Designing a minibinder against a bacterial DJ-1/PfpI domain protein

The target is a bacterial protein containing a DJ-1/PfpI domain. The binding site consists mostly of loops and helix ends, and mixes polar and nonpolar side chains with accessible backbone.

Target sequence: MIYVFMANGFEEVEALATVDFLRRCELDVTSVGIGSRQVTGSHAITVVCDIMDSELSLNHPIETIVLPGGMPGTINLEKSPVVQRLIDYCIDNQILICAICAAPSILGHKNILQGVKATCFPGFENELFGANLSNDYVCHDSNIITAKGVGYVFDFAQVIASQFVPPEKAAEIRRSLQCR

Starting binder, 74 residues: GFADVDVEGFNAEELIEFLRALIRAARAGEVDTDDLYKARRAVVDAMPVQDVTPEQRKELNRLIQEVREILRRR

Co-folded model of the target and the binder:
Amino acid sequence: MIYVFMANGFEEVEALATVDFLRRCELDVTSVGIGSRQVTGSHAITVVCDIMDSELSLNHPIETIVLPGGMPGTINLEKSPVVQRLIDYCIDNQILICAICAAPSILGHKNILQGVKATCFPGFENELFGANLSNDYVCHDSNIITAKGVGYVFDFAQVIASQFVPPEKAAEIRRSLQCR
Amino acid sequence: GFADVDVEGFNAEELIEFLRALIRAARAGEVDTDDLYKARRAVVDAMPVQDVTPEQRKELNRLIQEVREILRRR
Repeated sequence: MIYVFMANGFEEVEALATVDFLRRCELDVTSVGIGSRQVTGSHAITVVCDIMDSELSLNHPIETIVLPGGMPGTINLEKSPVVQRLIDYCIDNQILICAICAAPSILGHKNILQGVKATCFPGFENELFGANLSNDYVCHDSNIITAKGVGYVFDFAQVIASQFVPPEKAAEIRRSLQCR
Repeated sequence: GFADVDVEGFNAEELIEFLRALIRAARAGEVDTDDLYKARRAVVDAMPVQDVTPEQRKELNRLIQEVREILRRR
């Protein structure tokens, strides 16, 4: 299962484009609302998630978790005990963690980016404690994928999908979206 | 081949043994990339929700991630 978390103030495009792309790749994606199934993004778009955080179960294998950015969405994700426990679980089980825009700061504050090649939204670099900061748009180092921001959401989603489907399938899906 | 094995209904130990055999064959070059993706996906979809010890779950997660790392390096 791939979990995409959404808290009030989340970046709508980062979250929804990632869900859409991964589902086009025929991956099992569950959207998780923090505190409610109904969450409102940083640009006033309200979505109904598949589940809320209290319904999340470890009974199925977690393939990866996805932390979208946005403000205050990033702050609200970081404050969630469910999100904190899932990050710790992923680290303890060598499960891939994906974060975009401001959300890599959550991983930095947990000191799990020490020596890890990572990127983030401009201005958040000092929050990626101990990271090997990169100018790349998407970084994949260790079990961590990071991306710069919303303009690279399809690059981010394609790198994530390529972990679970053949790269040529992910590339075919990318072309079908009429991406340059 | 490994992609044609029906793992539906396998218990945790059967999935662990299947993944170990898959990894050995993949490292020997005996499983192509597409079959490796399909076999890994079949295990993830068939993974039991009950009668799995914490140790078995940790080993299943480790082996599933090891297959992903093999695929990443191809």

The binder faces this site with helices 2 and 3 and the loop between them. All structures and binding effects described here are computed, and none is measured. Each variant is made from, and compared with, the best design so far, called the incumbent. Mutations are always in the binder, and target residues are identified as such.

Problem. What happens with R41E in helix 2, V49T in the following loop and R68L in helix 3?

Solution. The predicted effect is strongly negative, and the starting design stays. R41 forms a salt bridge with target D28, V49 rests against target N59 and H60, and R68 hydrogen-bonds to target N143 and Q163. The variant cannot be placed reliably on the target. Charge repulsion at 41 and lost bonds at 68 are plausible causes, but this variant cannot separate them.

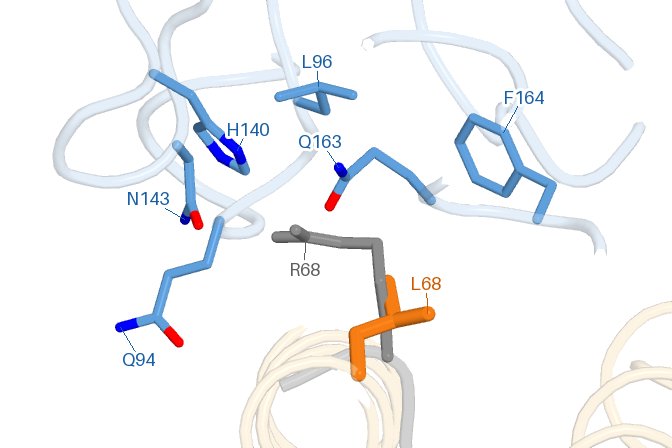
R68L near target N143, Q163 and F164, with the old side chain gray, the new one orange and target residues blue. Each close-up shows one of several predicted models, with close polar atoms joined by dashes; some don't hold up in repeat predictions, and the text doesn't count them.

Problem. How does E69Q, in helix 3, fare?

Solution. It brings a predicted gain and is carried forward. E69 has no lasting contact with the target, whereas Q69 hydrogen-bonds to target N143. The amide has a similar reach but can donate hydrogen bonds as well as accept them, which probably suits its partner.

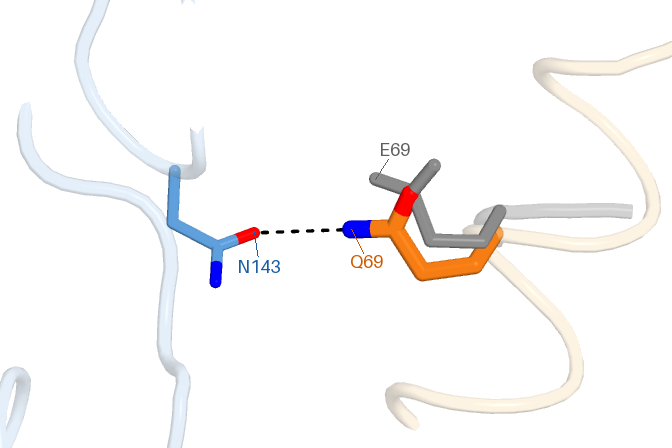
E69Q beside target N143.

Problem. What follows from R40K and R41N in helix 2, with R72Q in helix 3?

Solution. A large predicted loss follows, so the incumbent stands. R40 and R41 pair with target E63 and D28 respectively, while R72 bonds to the backbone of target H140 and S142. With these arginines replaced, no dependable binding arrangement emerges. Weaker pairing with the target's acids may contribute, though no mutation is isolated.

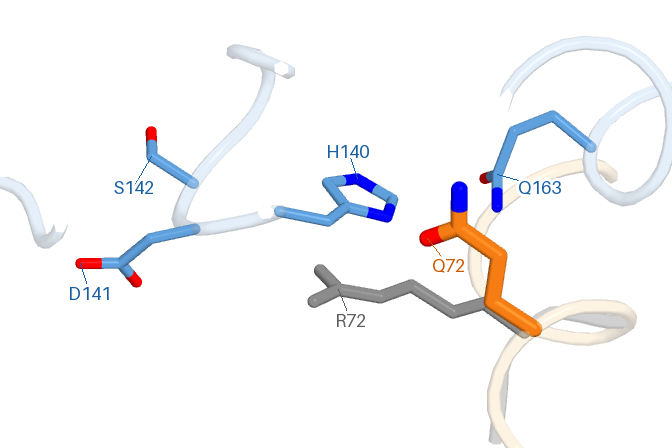
R72Q, overlaid on the earlier design's pose, near target H140, S142 and Q163.

Problem. What does Y37E do in helix 2?

Solution. It is expected to hurt badly and is dropped. Y37 lies against target F164, V165, P166 and P167 and hydrogen-bonds to the backbone of target S162. The glutamate variant has no well-defined placement, probably because a charged side chain is a poor substitute for a ring on this largely nonpolar patch.

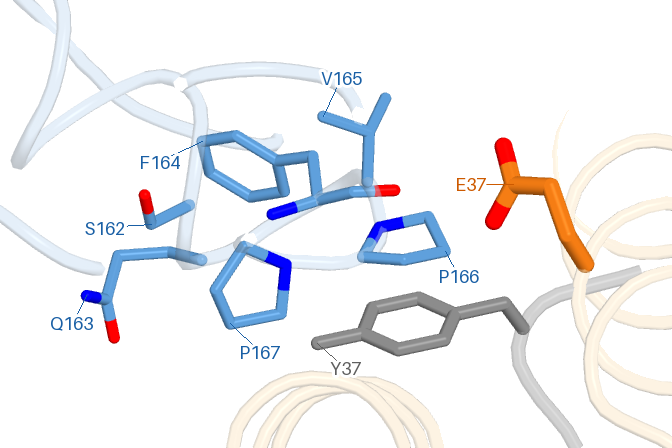
Y37E beside target S162 through P167.

Problem. How do K58Q, N61H and R72D, all in helix 3, compare with the incumbent?

Solution. The predicted effect is neutral, and none is kept. Position 58 only grazes the target either way. H61 retains the hydrogen bond to target Y89 and adds contact with target P61. D72 trades arginine's backbone bonds for a bond to target Q163. Effects could cancel, but arginine appears dispensable at 72.

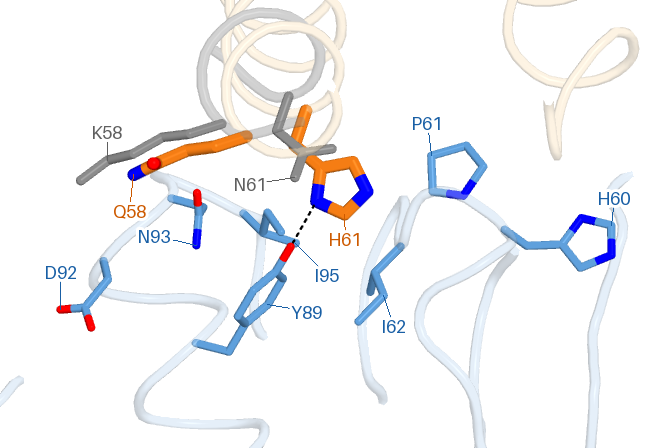
N61H and K58Q near target P61, Y89 and N93.

Problem. What comes of M47W in the connecting loop, together with R72S?

Solution. The pair is expected to help and enters the incumbent. M47 touches target P61, while the broader tryptophan also covers target H60. S72 gives up the bonds to target H140 and S142 and bonds to target Q163. Either the extra ring surface or the new polar contact could account for the improvement.

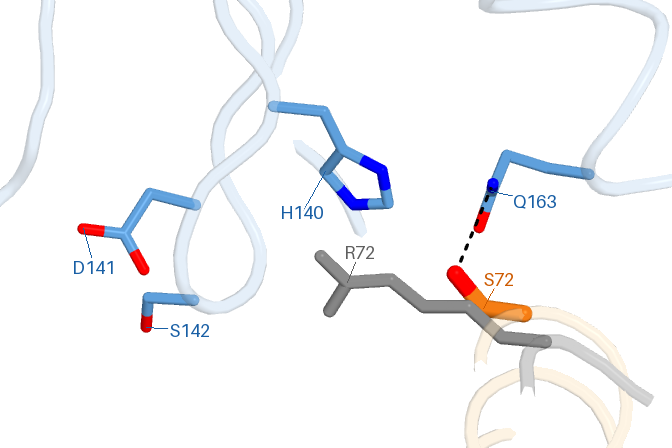
R72S near target H140, S142 and Q163.

Problem. What does R68L do on its own?

Solution. The result is a large predicted loss, and R68 stays. Arginine lies along target Q163 and F164 while hydrogen-bonding to target N143 and Q163. Leucine is shorter and cannot make those bonds, and the modelled complex becomes uncertain. This mutation might alone explain the first variant's result.

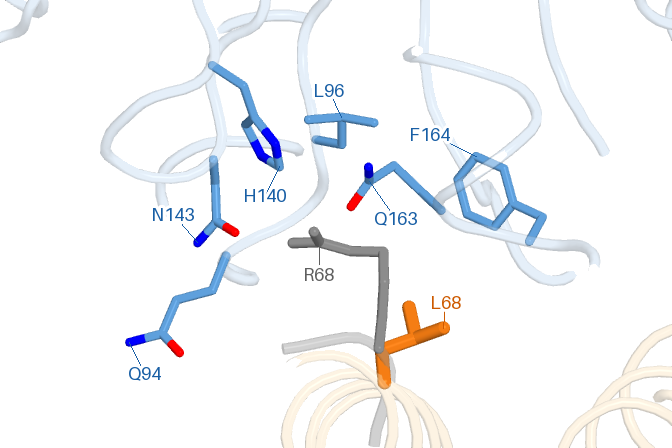
R68L near target L96, N143, Q163 and F164.

Problem. How do the neighboring mutations R68K and Q69S perform?

Solution. Their predicted effect is strongly negative, and both are discarded. K68 keeps the bond to target N143 but loses the bond to target Q163 and the contact with target F164. S69 no longer reaches target N143, and the binder's R41 and S72 also lose polar contacts. Positive charge at 68 seems insufficient to preserve this network, although the mutations share the blame in unknown proportions.

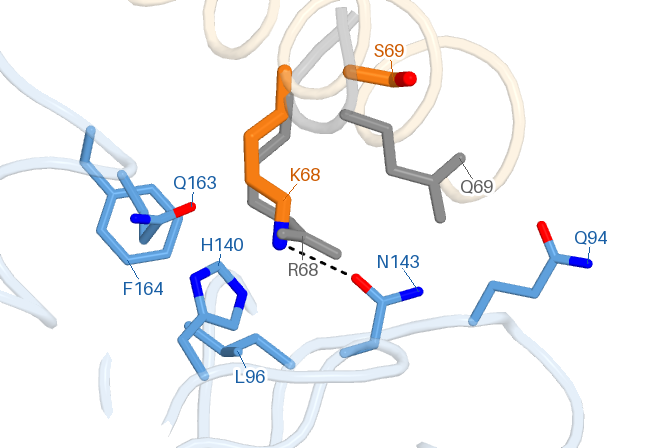
R68K and Q69S near target N143, Q163 and F164.

Problem. What is the effect of N61Q?

Solution. This variant yields a predicted gain and becomes the incumbent. N61 bonds to target Y89. Glutamine, longer by a methylene, bonds instead to the backbone of target I62 and nestles against target I62, N93 and I95. The binder's Q65 also gains backbone bonds to target I62 and E63. The added reach probably seats helix 3 more snugly.

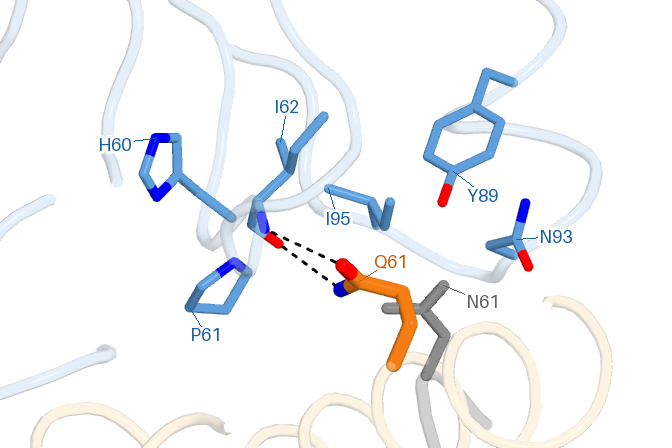
N61Q among target I62, Y89, N93 and I95.

Problem. What happens with D45P in helix 2, plus R57V and Q65N in helix 3?

Solution. They are expected to hurt, so the incumbent is unchanged. P45 removes a negative charge near target D28, but proline can distort a helix. V57 loses arginine's bond to target N59, and N65 exchanges backbone bonds to target I62 and E63 for one to target N93. The binder's V44 also leaves target E63. No single cause can be assigned.

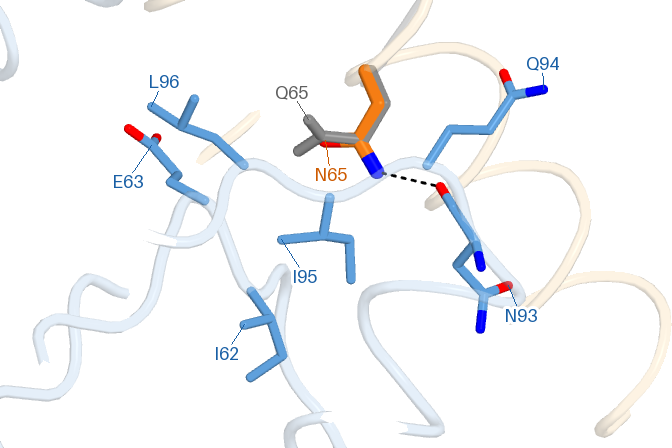
Q65N near target I62, E63, N93 and Q94.

Problem. How does A42G, in helix 2, fare?

Solution. Predicted binding is essentially unchanged, and A42 remains. Neither residue engages the target. The binder's Q61 stops resting against target I62, with no evident cost.

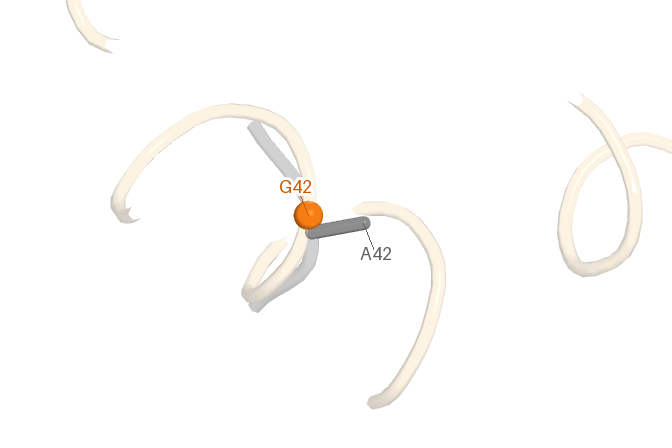
A42G, with no target residue close enough to draw.

Problem. What about E8S, in a loop near the binder's N terminus?

Solution. The predicted effect is negligible, and it is not adopted. Position 8 is away from the interface with either side chain. Again the binder's Q61 loses its nonpolar contact with target I62.

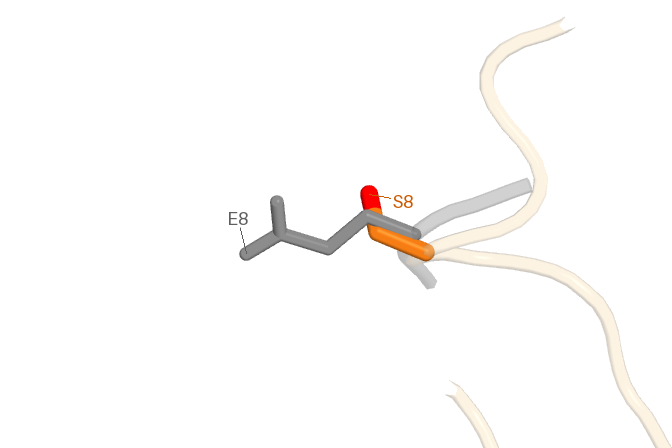
E8S, with no target residue near enough to show.

Problem. What does K58R do?

Solution. It is expected to make little difference, and K58 stays. Both long, positive side chains merely brush target N93, so the swap offers little new.

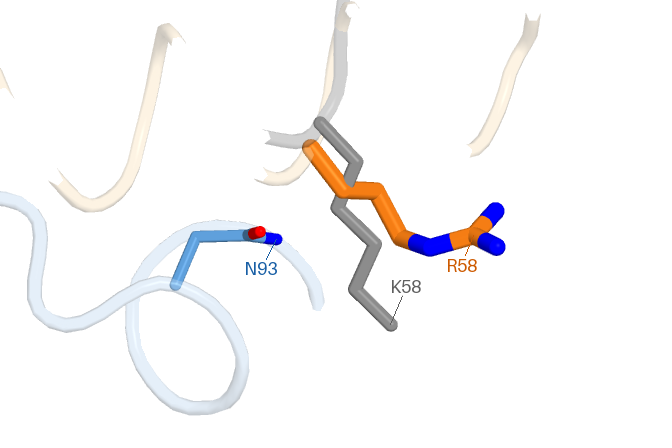
K58R beside target N93.

Problem. What results from combining E8S, E14Q in helix 1, and Q65S?

Solution. The predicted effect is positive, and all three are carried forward. Positions 8 and 14 remain clear of the target. S65 stays against target Q94, leaves target I95, and bonds to the backbone of target N93 instead of I62 and E63. The binder's W47 and R57 lose bonds to target N59. These contacts do not explain the gain. E8S alone is neutral, which points toward E14Q or Q65S without distinguishing them.

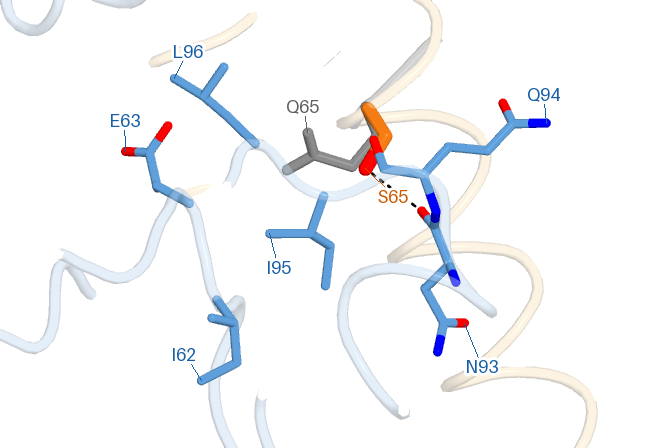
Q65S near target I62, E63, N93 and Q94.

Problem. How does Y37Q compare?

Solution. It gives a predicted loss, and tyrosine is retained. Q37 touches target F164 and bonds to its backbone, but abandons target S162, V165, P166 and P167. The binder's V44 also loses target E63. Together with Y37E, this suggests that the ring's broad coverage matters, and that a neutral replacement is tolerated better than an acidic one.

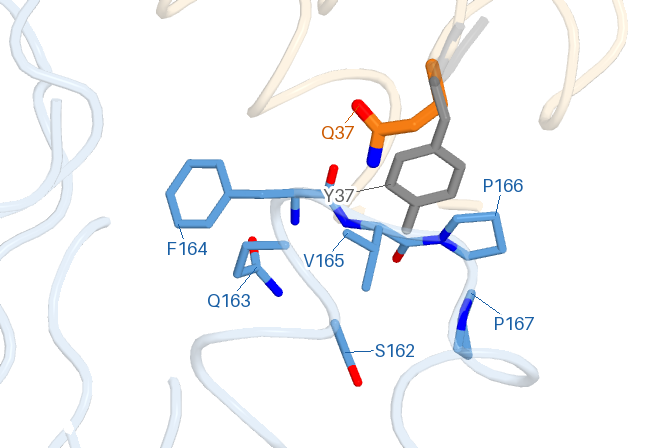
Y37Q beside target S162 through P167.

The best design carries E8S, E14Q, M47W, N61Q, Q65S, E69Q and R72S. It shows a large predicted gain over the start, with a confidently modelled interface.

Final sequence: GFADVDVSGFNAEQLIEFLRALIRAARAGEVDTDDLYKARRAVVDAWPVQDVTPEQRKELQRLISEVRQILSRR

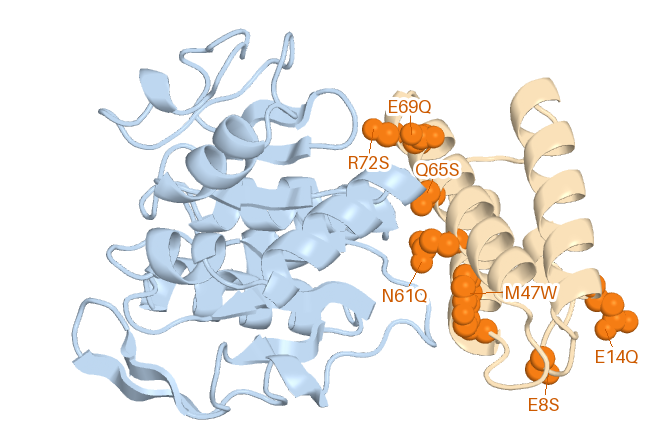
The final complex, with the target pale blue, the binder pale orange and side chains that differ from the start as orange spheres.

The predictions most clearly favor tyrosine at binder position 37, covering target F164 through P167, and arginine at 68, bonding to target N143 and Q163. They also favor glutamine at 61, reaching the backbone of target I62, and at 69, reaching target N143.

With less direct evidence, they support R40 and V44 against target E63, tryptophan at 47 over target H60 and P61, and serines at 65 and 72 bonding to target N93 and Q163. The mutations tried alone at 8, 42 and 58 matter little. The predictions argue against replacing the ring at 37 with an acid or amide, putting leucine at 68, or making the combined swap to lysine at 68 and serine at 69.